# Which substitutions suit a minibinder for a Bacillaceae recombinase?

The target is a resolvase/invertase-type recombinase catalytic domain-containing protein from Bacillaceae.

Target sequence: MSNIAVYYRLANNEDTNRVIQCINKELHNFNDQHVIKGVFVDAHRERYHFNDLISRPLHEIDILFINEIIHDEFDWKLINQLSITEGFTIQLLGE

Starting binder sequence: MFDEFLSPGDLTKEEIEEEIERLEEQIEGFKKLIEEAEERIEEALESGDENVEEYEKVKEILIEHYRSTVRRELIYEAALQ

Every structure here, and every rise, fall or tie in rank, is computed rather than measured.

## Round 1

What happens when the binder changes methionine 1 to tryptophan, glycine 29 to glutamate and arginine 40 to tyrosine?

It ranks far lower than the starting design, which serves as the reference until a variant outranks it. On binder helix 2, Tyr40 still touches target Phe74 but loses arginine's salt bridge to target Asp72. Binder Glu29 meets target Gln81, while binder Gln26 loses its hydrogen bond there. Either lost polar link may contribute.

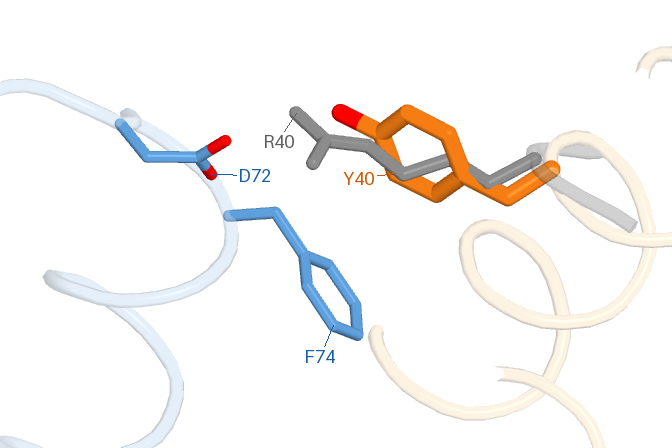
Arginine 40 to tyrosine, with the old side chain gray, the new one orange, and target Asp72 and Phe74 blue. Dashes in these pictures mark polar contacts in a single prediction; the description keeps to bonds found in a majority of the models.

## Round 2

How do glutamate 36 to aspartate and alanine 37 to methionine fare?

The pair ranks lower. Both helix 2 positions keep touching target Phe74, but the shorter Asp36 loses the salt bridge to target Lys77. Binder Tyr55 also leaves target Arg47, perhaps because the added bulk at 37 shifts the fit.

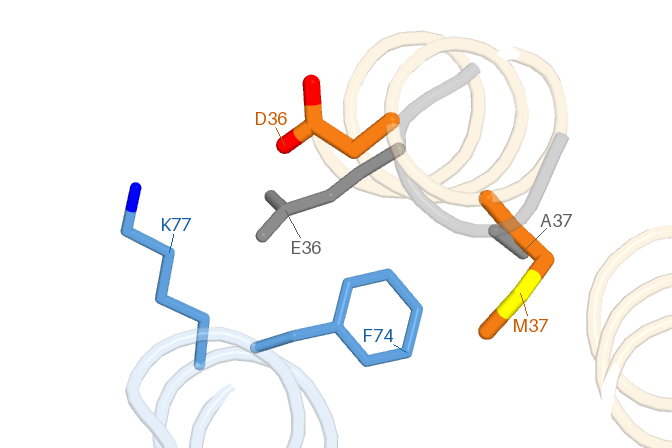
Glutamate 36 to aspartate and alanine 37 to methionine, beside target Phe74 and Lys77.

## Round 3

What comes of methionine 1 to leucine with leucine 33 to aspartate?

The result ranks far lower. Binder Leu33 nestles among target Phe74, Lys77, Leu78 and Gln81, whereas aspartate offers only a hydrogen bond to Gln81. Position 1 has no lasting contact, so a charge in this largely nonpolar patch is the likelier cause.

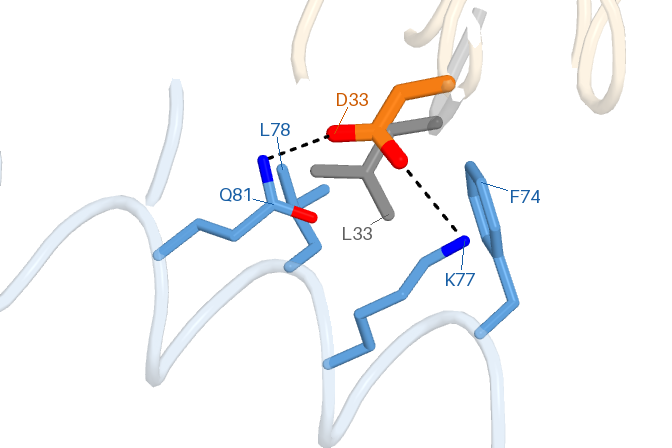
Leucine 33 to aspartate, among target Phe74, Lys77, Leu78 and Gln81.

## Round 4

What if helix 3 takes glutamate 54 to arginine, leucine 62 to arginine and histidine 65 to tyrosine?

This variant ranks far lower, and its placement on the target is uncertain. In the reference, binder Leu62 touches target Leu78 and binder Glu54 lies against target Arg47. Arginines could bury a charge at the first site and meet repulsion at the second.

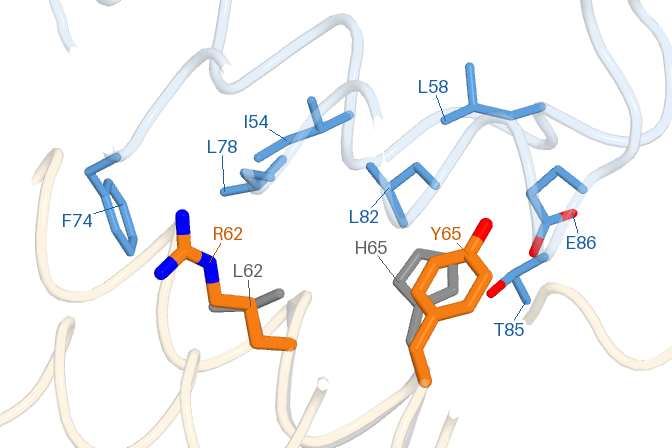
Histidine 65 to tyrosine and leucine 62 to arginine, overlaid on the reference pose near target Leu78, Leu82 and Glu86.

## Round 5

Where do arginine 40 to leucine, glutamate 54 to lysine and tyrosine 55 to phenylalanine leave the design?

It ranks lower. Binder Leu40 cannot form the salt bridge to target Asp72, binder Lys54 loses the hydrogen bonds to target Asn51, and binder Phe55 only grazes target Arg47. Any of these losses could matter.

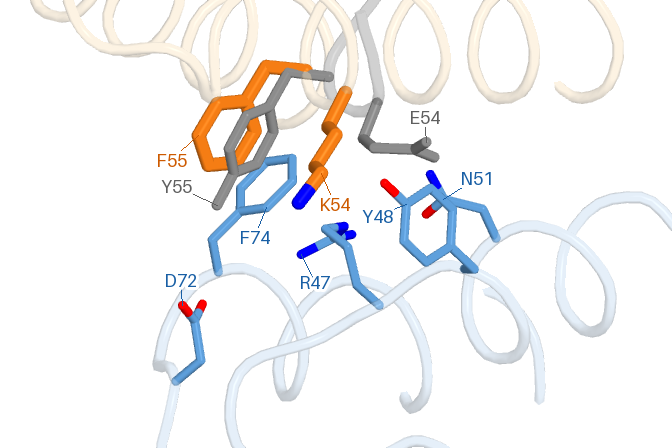
Glutamate 54 to lysine and tyrosine 55 to phenylalanine, near target Arg47 and Asn51.

## Round 6

What is the effect of arginine 40 to tryptophan, glutamate 54 to tyrosine and leucine 62 to isoleucine?

Together they rank far lower. Binder Tyr54 trades target Arg47 and Asn51 for Tyr48, and binder Trp40 gives up the bridge to target Asp72. Binder Ile62 adds contact with target Phe74, but new packing apparently fails to replace the polar links.

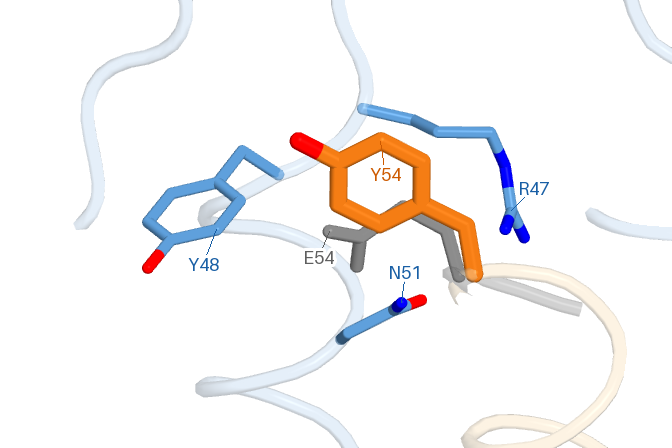
Glutamate 54 to tyrosine, with target Arg47, Tyr48 and Asn51.

## Round 7

How does the binder respond to leucine 33 to threonine and histidine 65 to phenylalanine?

It ranks far lower. The smaller Thr33 touches target Phe74 and hydrogen bonds to Gln81, but no longer reaches Lys77 or Leu78. Binder Phe65 keeps target Leu82 and adds Glu86, so thinner packing at 33 seems the likelier problem.

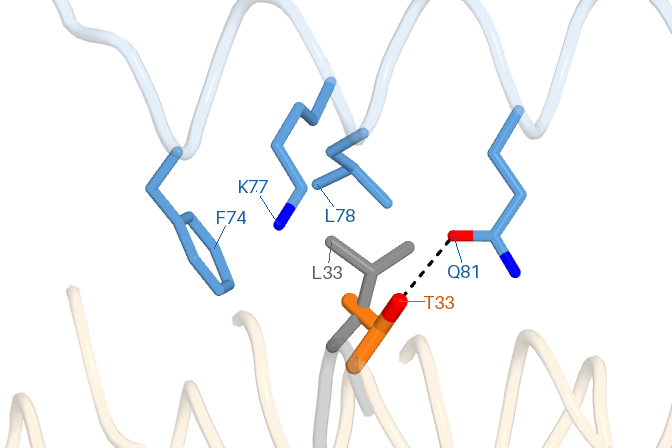
Leucine 33 to threonine, among target Phe74, Lys77, Leu78 and Gln81.

## Round 8

What about arginine 22 to alanine with leucine 62 to phenylalanine?

The design ranks far lower, with no dependable model of the complex. Binder Arg22 only brushes target Ile84 in the reference, while binder Leu62 rests on target Leu78, where a rigid ring may be too large.

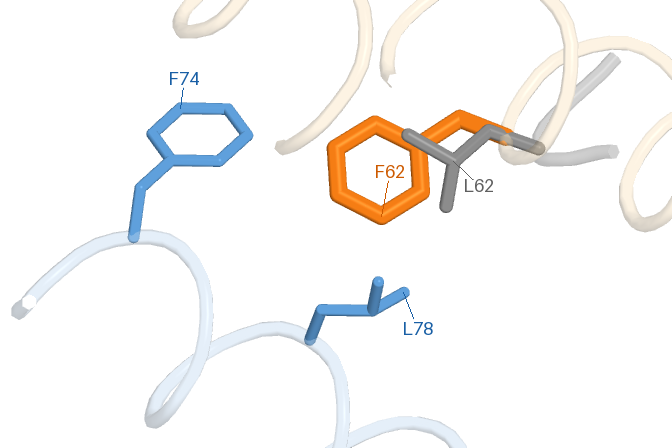
Leucine 62 to phenylalanine, beside target Phe74 and Leu78.

## Round 9

How do methionine 1 to serine, phenylalanine 30 to isoleucine and valine 58 to tryptophan compare with the reference?

They rank far lower, and the binder's position is unresolved. In the reference, binder Phe30 spans target Gln81, Leu82 and Thr85, and binder Val58 meets target Phe74. Isoleucine may underfill the former site and tryptophan overfill the latter.

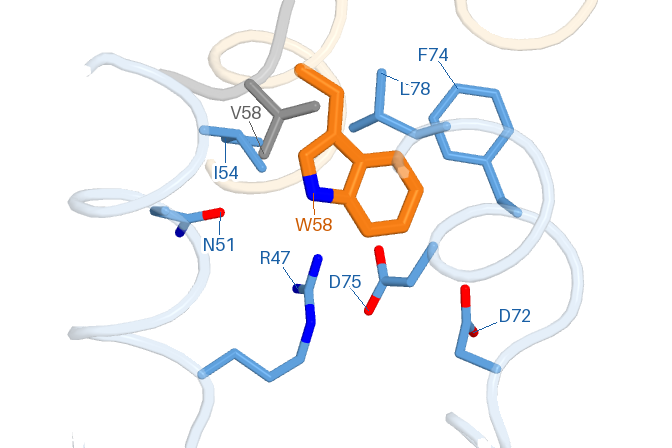
Valine 58 to tryptophan, near target Ile54, Phe74 and Leu78.

## Round 10

What follows from glycine 29 to isoleucine, alanine 37 to threonine and glutamate 54 to aspartate?

A far lower rank follows, without a reliable pose. Branched side chains at 29 and 37 might crowd target Gln81 and Phe74, and the shorter binder Asp54 might miss target Asn51. These possibilities cannot be separated.

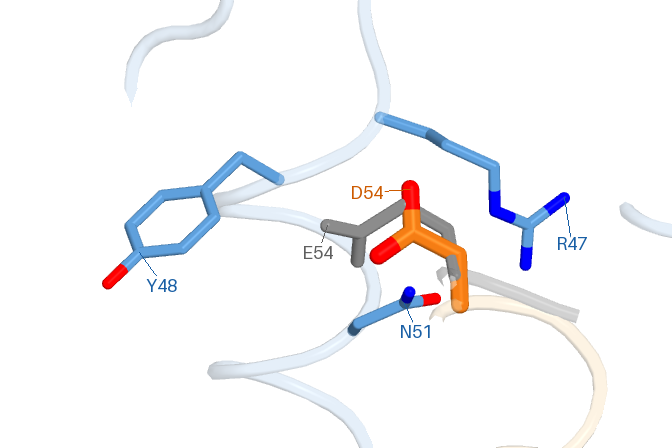
Glutamate 54 to aspartate, with target Arg47, Tyr48 and Asn51.

## Round 11

What do glutamate 36 to glutamine, alanine 37 to phenylalanine and tyrosine 55 to aspartate do?

The variant ranks far lower and cannot be placed with confidence. Neutral glutamine cannot keep the salt bridge to target Lys77, a ring at 37 may collide with target Phe74, and aspartate removes the ring that lies against target Arg47.

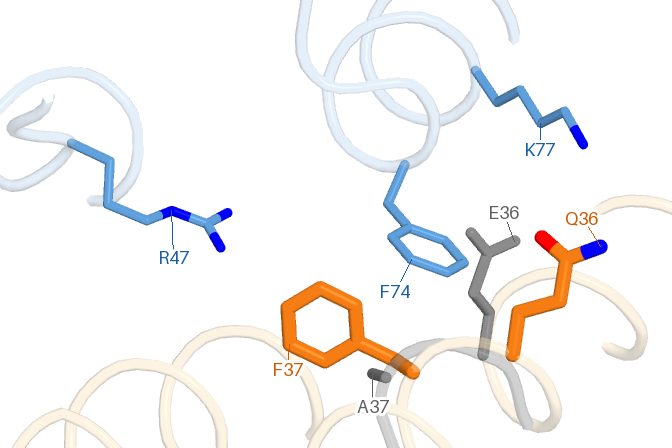
Glutamate 36 to glutamine and alanine 37 to phenylalanine, near target Arg47, Phe74 and Lys77.

## Round 12

How does glutamate 36 to aspartate fare alongside glutamate 54 to glutamine?

It ranks about level with the reference, and neither substitution is kept. Binder Asp36 again loses target Lys77. Binder Gln54 preserves the hydrogen bonds to target Asn51 and adds Tyr48, while binder Arg40 gains a salt bridge to target Asp75. Gains may offset the loss, or the Lys77 bridge may matter little.

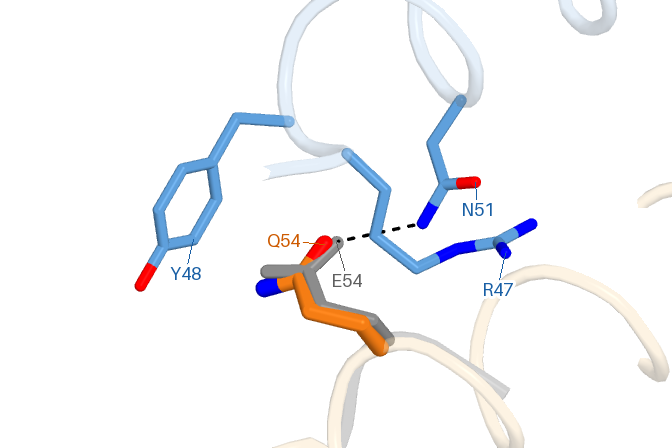
Glutamate 54 to glutamine, with target Arg47, Tyr48 and Asn51.

## Round 13

What if helix 3 carries glutamate 54 to leucine, tyrosine 55 to tryptophan and leucine 62 to tyrosine?

The design ranks far lower, and its docking is uncertain. Leucine's side chain cannot hydrogen bond to target Asn51, and the larger rings may fit poorly against target Arg47 and Leu78.

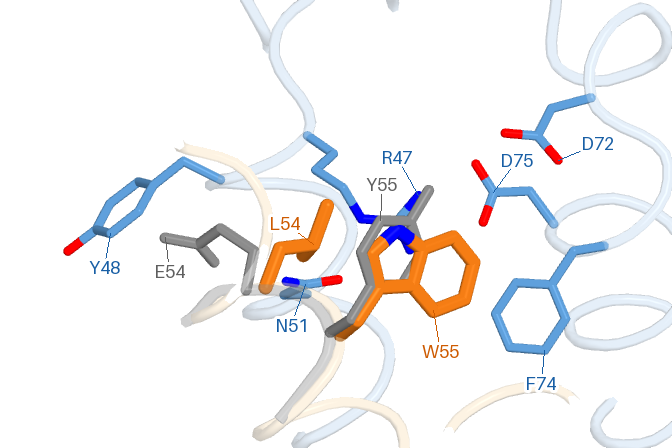
Glutamate 54 to leucine and tyrosine 55 to tryptophan, overlaid on the reference pose near target Arg47, Asn51 and Phe74.

## Round 14

Where does glycine 29 to methionine with isoleucine 61 to tyrosine land?

It ranks far lower, with no trustworthy placement. In the reference, binder Gly29 skims target Gln81 and binder Ile61 sits against target Ile54 and Ser55. Both substitutions add bulk that may hold the helices apart.

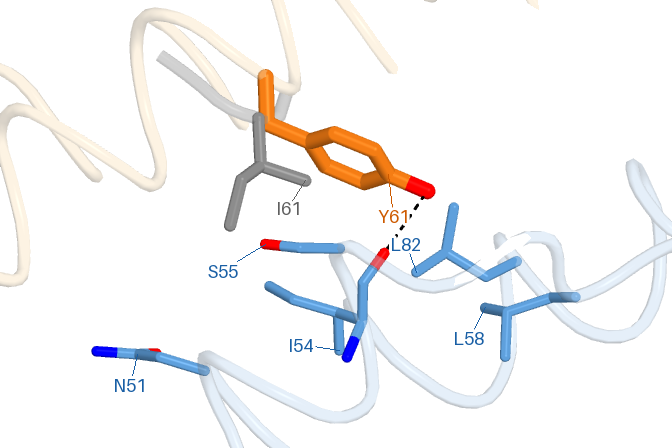
Isoleucine 61 to tyrosine, near target Ile54, Ser55 and Leu58.

## Round 15

What comes of methionine 1 to serine, aspartate 3 to serine and glutamate 54 to glutamine?

This variant ranks higher and becomes the reference, carrying all three forward. Binder Gln54 again adds target Tyr48 while keeping Arg47 and Asn51, and binder Arg40 gains a bridge to target Asp75. Binder Ser1 forms a backbone-to-backbone hydrogen bond with target Gly87; binder Ser3 has no lasting contact. Glutamine plausibly suits 54 because it retains glutamate's length and hydrogen bonding, though its share of the gain is not isolated.

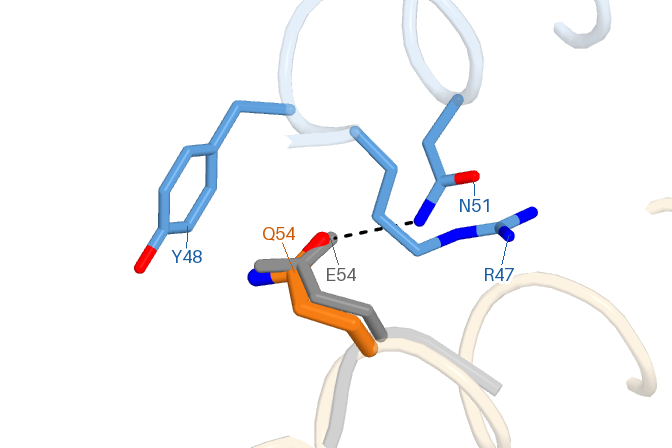
Glutamate 54 to glutamine, beside target Arg47, Tyr48 and Asn51.

## Round 16

How do asparagine 51 to leucine and histidine 65 to tyrosine, both on binder helix 3, fare?

The pair ranks higher, and both enter the reference. Binder His65 touches target Leu82 and hydrogen bonds to the backbone of target Ile54. Tyrosine gives up that bond but covers target Leu82, Thr85 and Glu86, hydrogen bonding to Glu86. Binder Tyr55 gains target Phe74, while the bridge to target Asp75 disappears.

Binder Leu51 makes no regular contact, so tyrosine's ring and hydroxyl are the more visible explanation, although leucine could stabilize the helix. This suggests that the arginines caused the fall in round 4, which also included Tyr65.

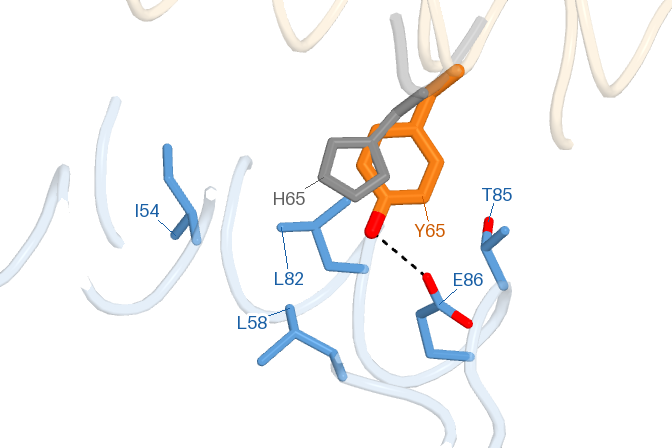
Histidine 65 to tyrosine, with target Ile54, Leu82, Thr85 and Glu86.

## Round 17

What happens with phenylalanine 30 to histidine and leucine 33 to glutamate?

The rank is far lower, and no reliable complex emerges. In the reference, these helix 2 residues cover the target helix from Phe74 to Thr85. Polar replacements probably suit its nonpolar face poorly, consistent with rounds 3 and 7.

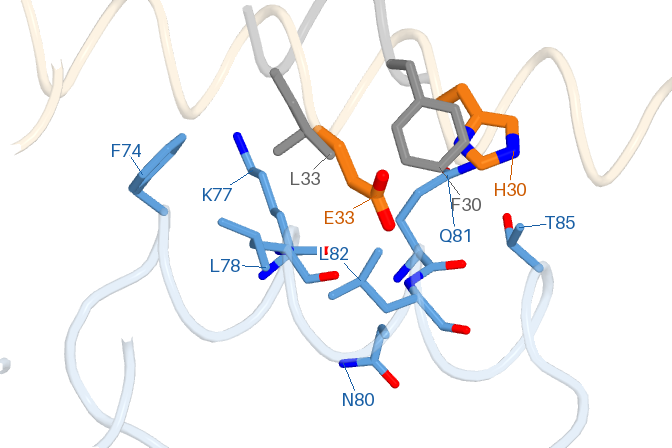
Leucine 33 to glutamate and phenylalanine 30 to histidine, overlaid on the reference pose near target Phe74, Leu78, Gln81 and Leu82.

## Round 18

What is the effect of phenylalanine 2 to leucine and glutamate 4 to asparagine?

The rank is essentially unchanged, so the reference stays. Neither helix 1 position engages the target consistently before or after, which may explain the tolerance.

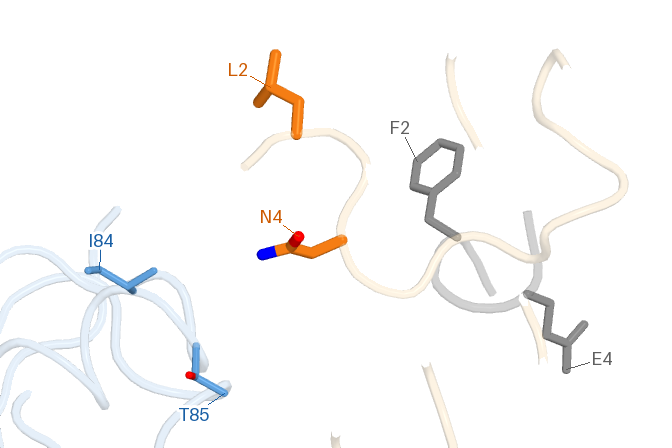
Phenylalanine 2 to leucine and glutamate 4 to asparagine, with the old binder overlaid on the new pose and target Ile84 and Thr85 drawn.

## Round 19

Where do arginine 40 to phenylalanine, glutamine 54 to methionine and isoleucine 61 to phenylalanine leave the design?

It ranks far lower. Binder Phe40 loses the bridge to target Asp72, and binder Met54 loses target Tyr48 and Asn51. Binder Phe61 reaches target Leu82, but as in round 6, extra nonpolar contact seems a poor exchange for polar links.

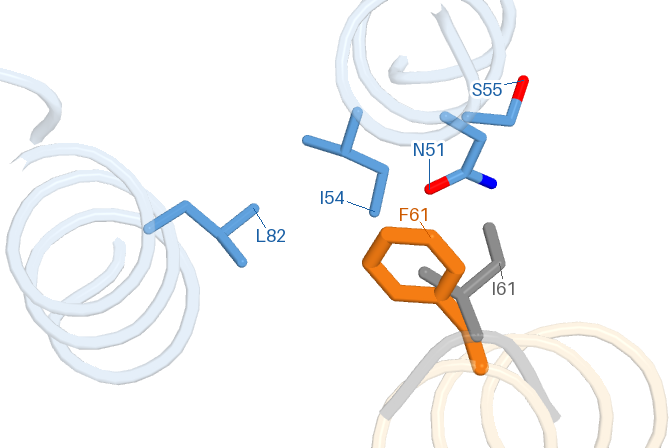
Isoleucine 61 to phenylalanine, near target Ile54, Ser55 and Leu82.

## What does this target want from a binder?

The best design is the reference from round 16, which ranks far higher than the start. It carries methionine 1 to serine, aspartate 3 to serine, asparagine 51 to leucine, glutamate 54 to glutamine and histidine 65 to tyrosine.

Final binder sequence: SFSEFLSPGDLTKEEIEEEIERLEEQIEGFKKLIEEAEERIEEALESGDELVEQYEKVKEILIEYYRSTVRRELIYEAALQ

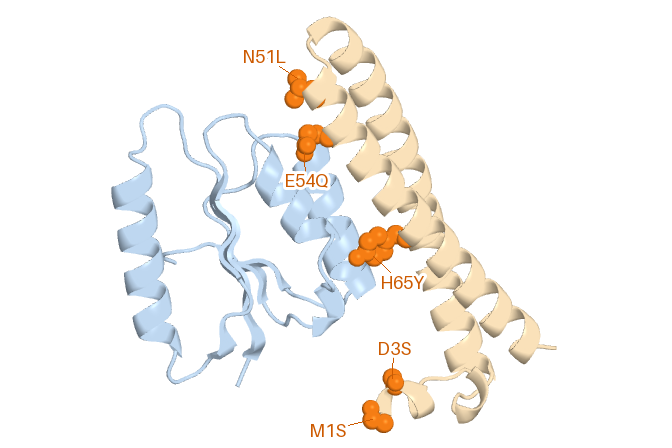
The final complex, with the target pale blue, the binder pale orange and side chains that differ from the start as orange spheres.

The predictions favor a nonpolar core on binder helices 2 and 3: aromatic Phe30, small Ala37 and aliphatic Leu33, Val58, Ile61 and Leu62. In the confidently modelled interface, these cover target Ile54, Phe74, Leu78 and Leu82.

Around that core, they favor binder Arg40 paired with target Asp72, Gln54 by target Tyr48 and Asn51, Tyr55 against target Arg47 and Phe74, and Tyr65 hydrogen bonded to target Glu86. Binder Gln26, never varied, bonds to target Gln81 and Thr85, while the bridge from binder Glu36 to target Lys77 appears more negotiable.

Because substitutions always come in groups, individual preferences remain inferences. The predictions favor avoiding polar residues at binder position 33, extra bulk at 37, 58, 61 and 62, and replacements at 40 or 54 that sacrifice their polar contacts.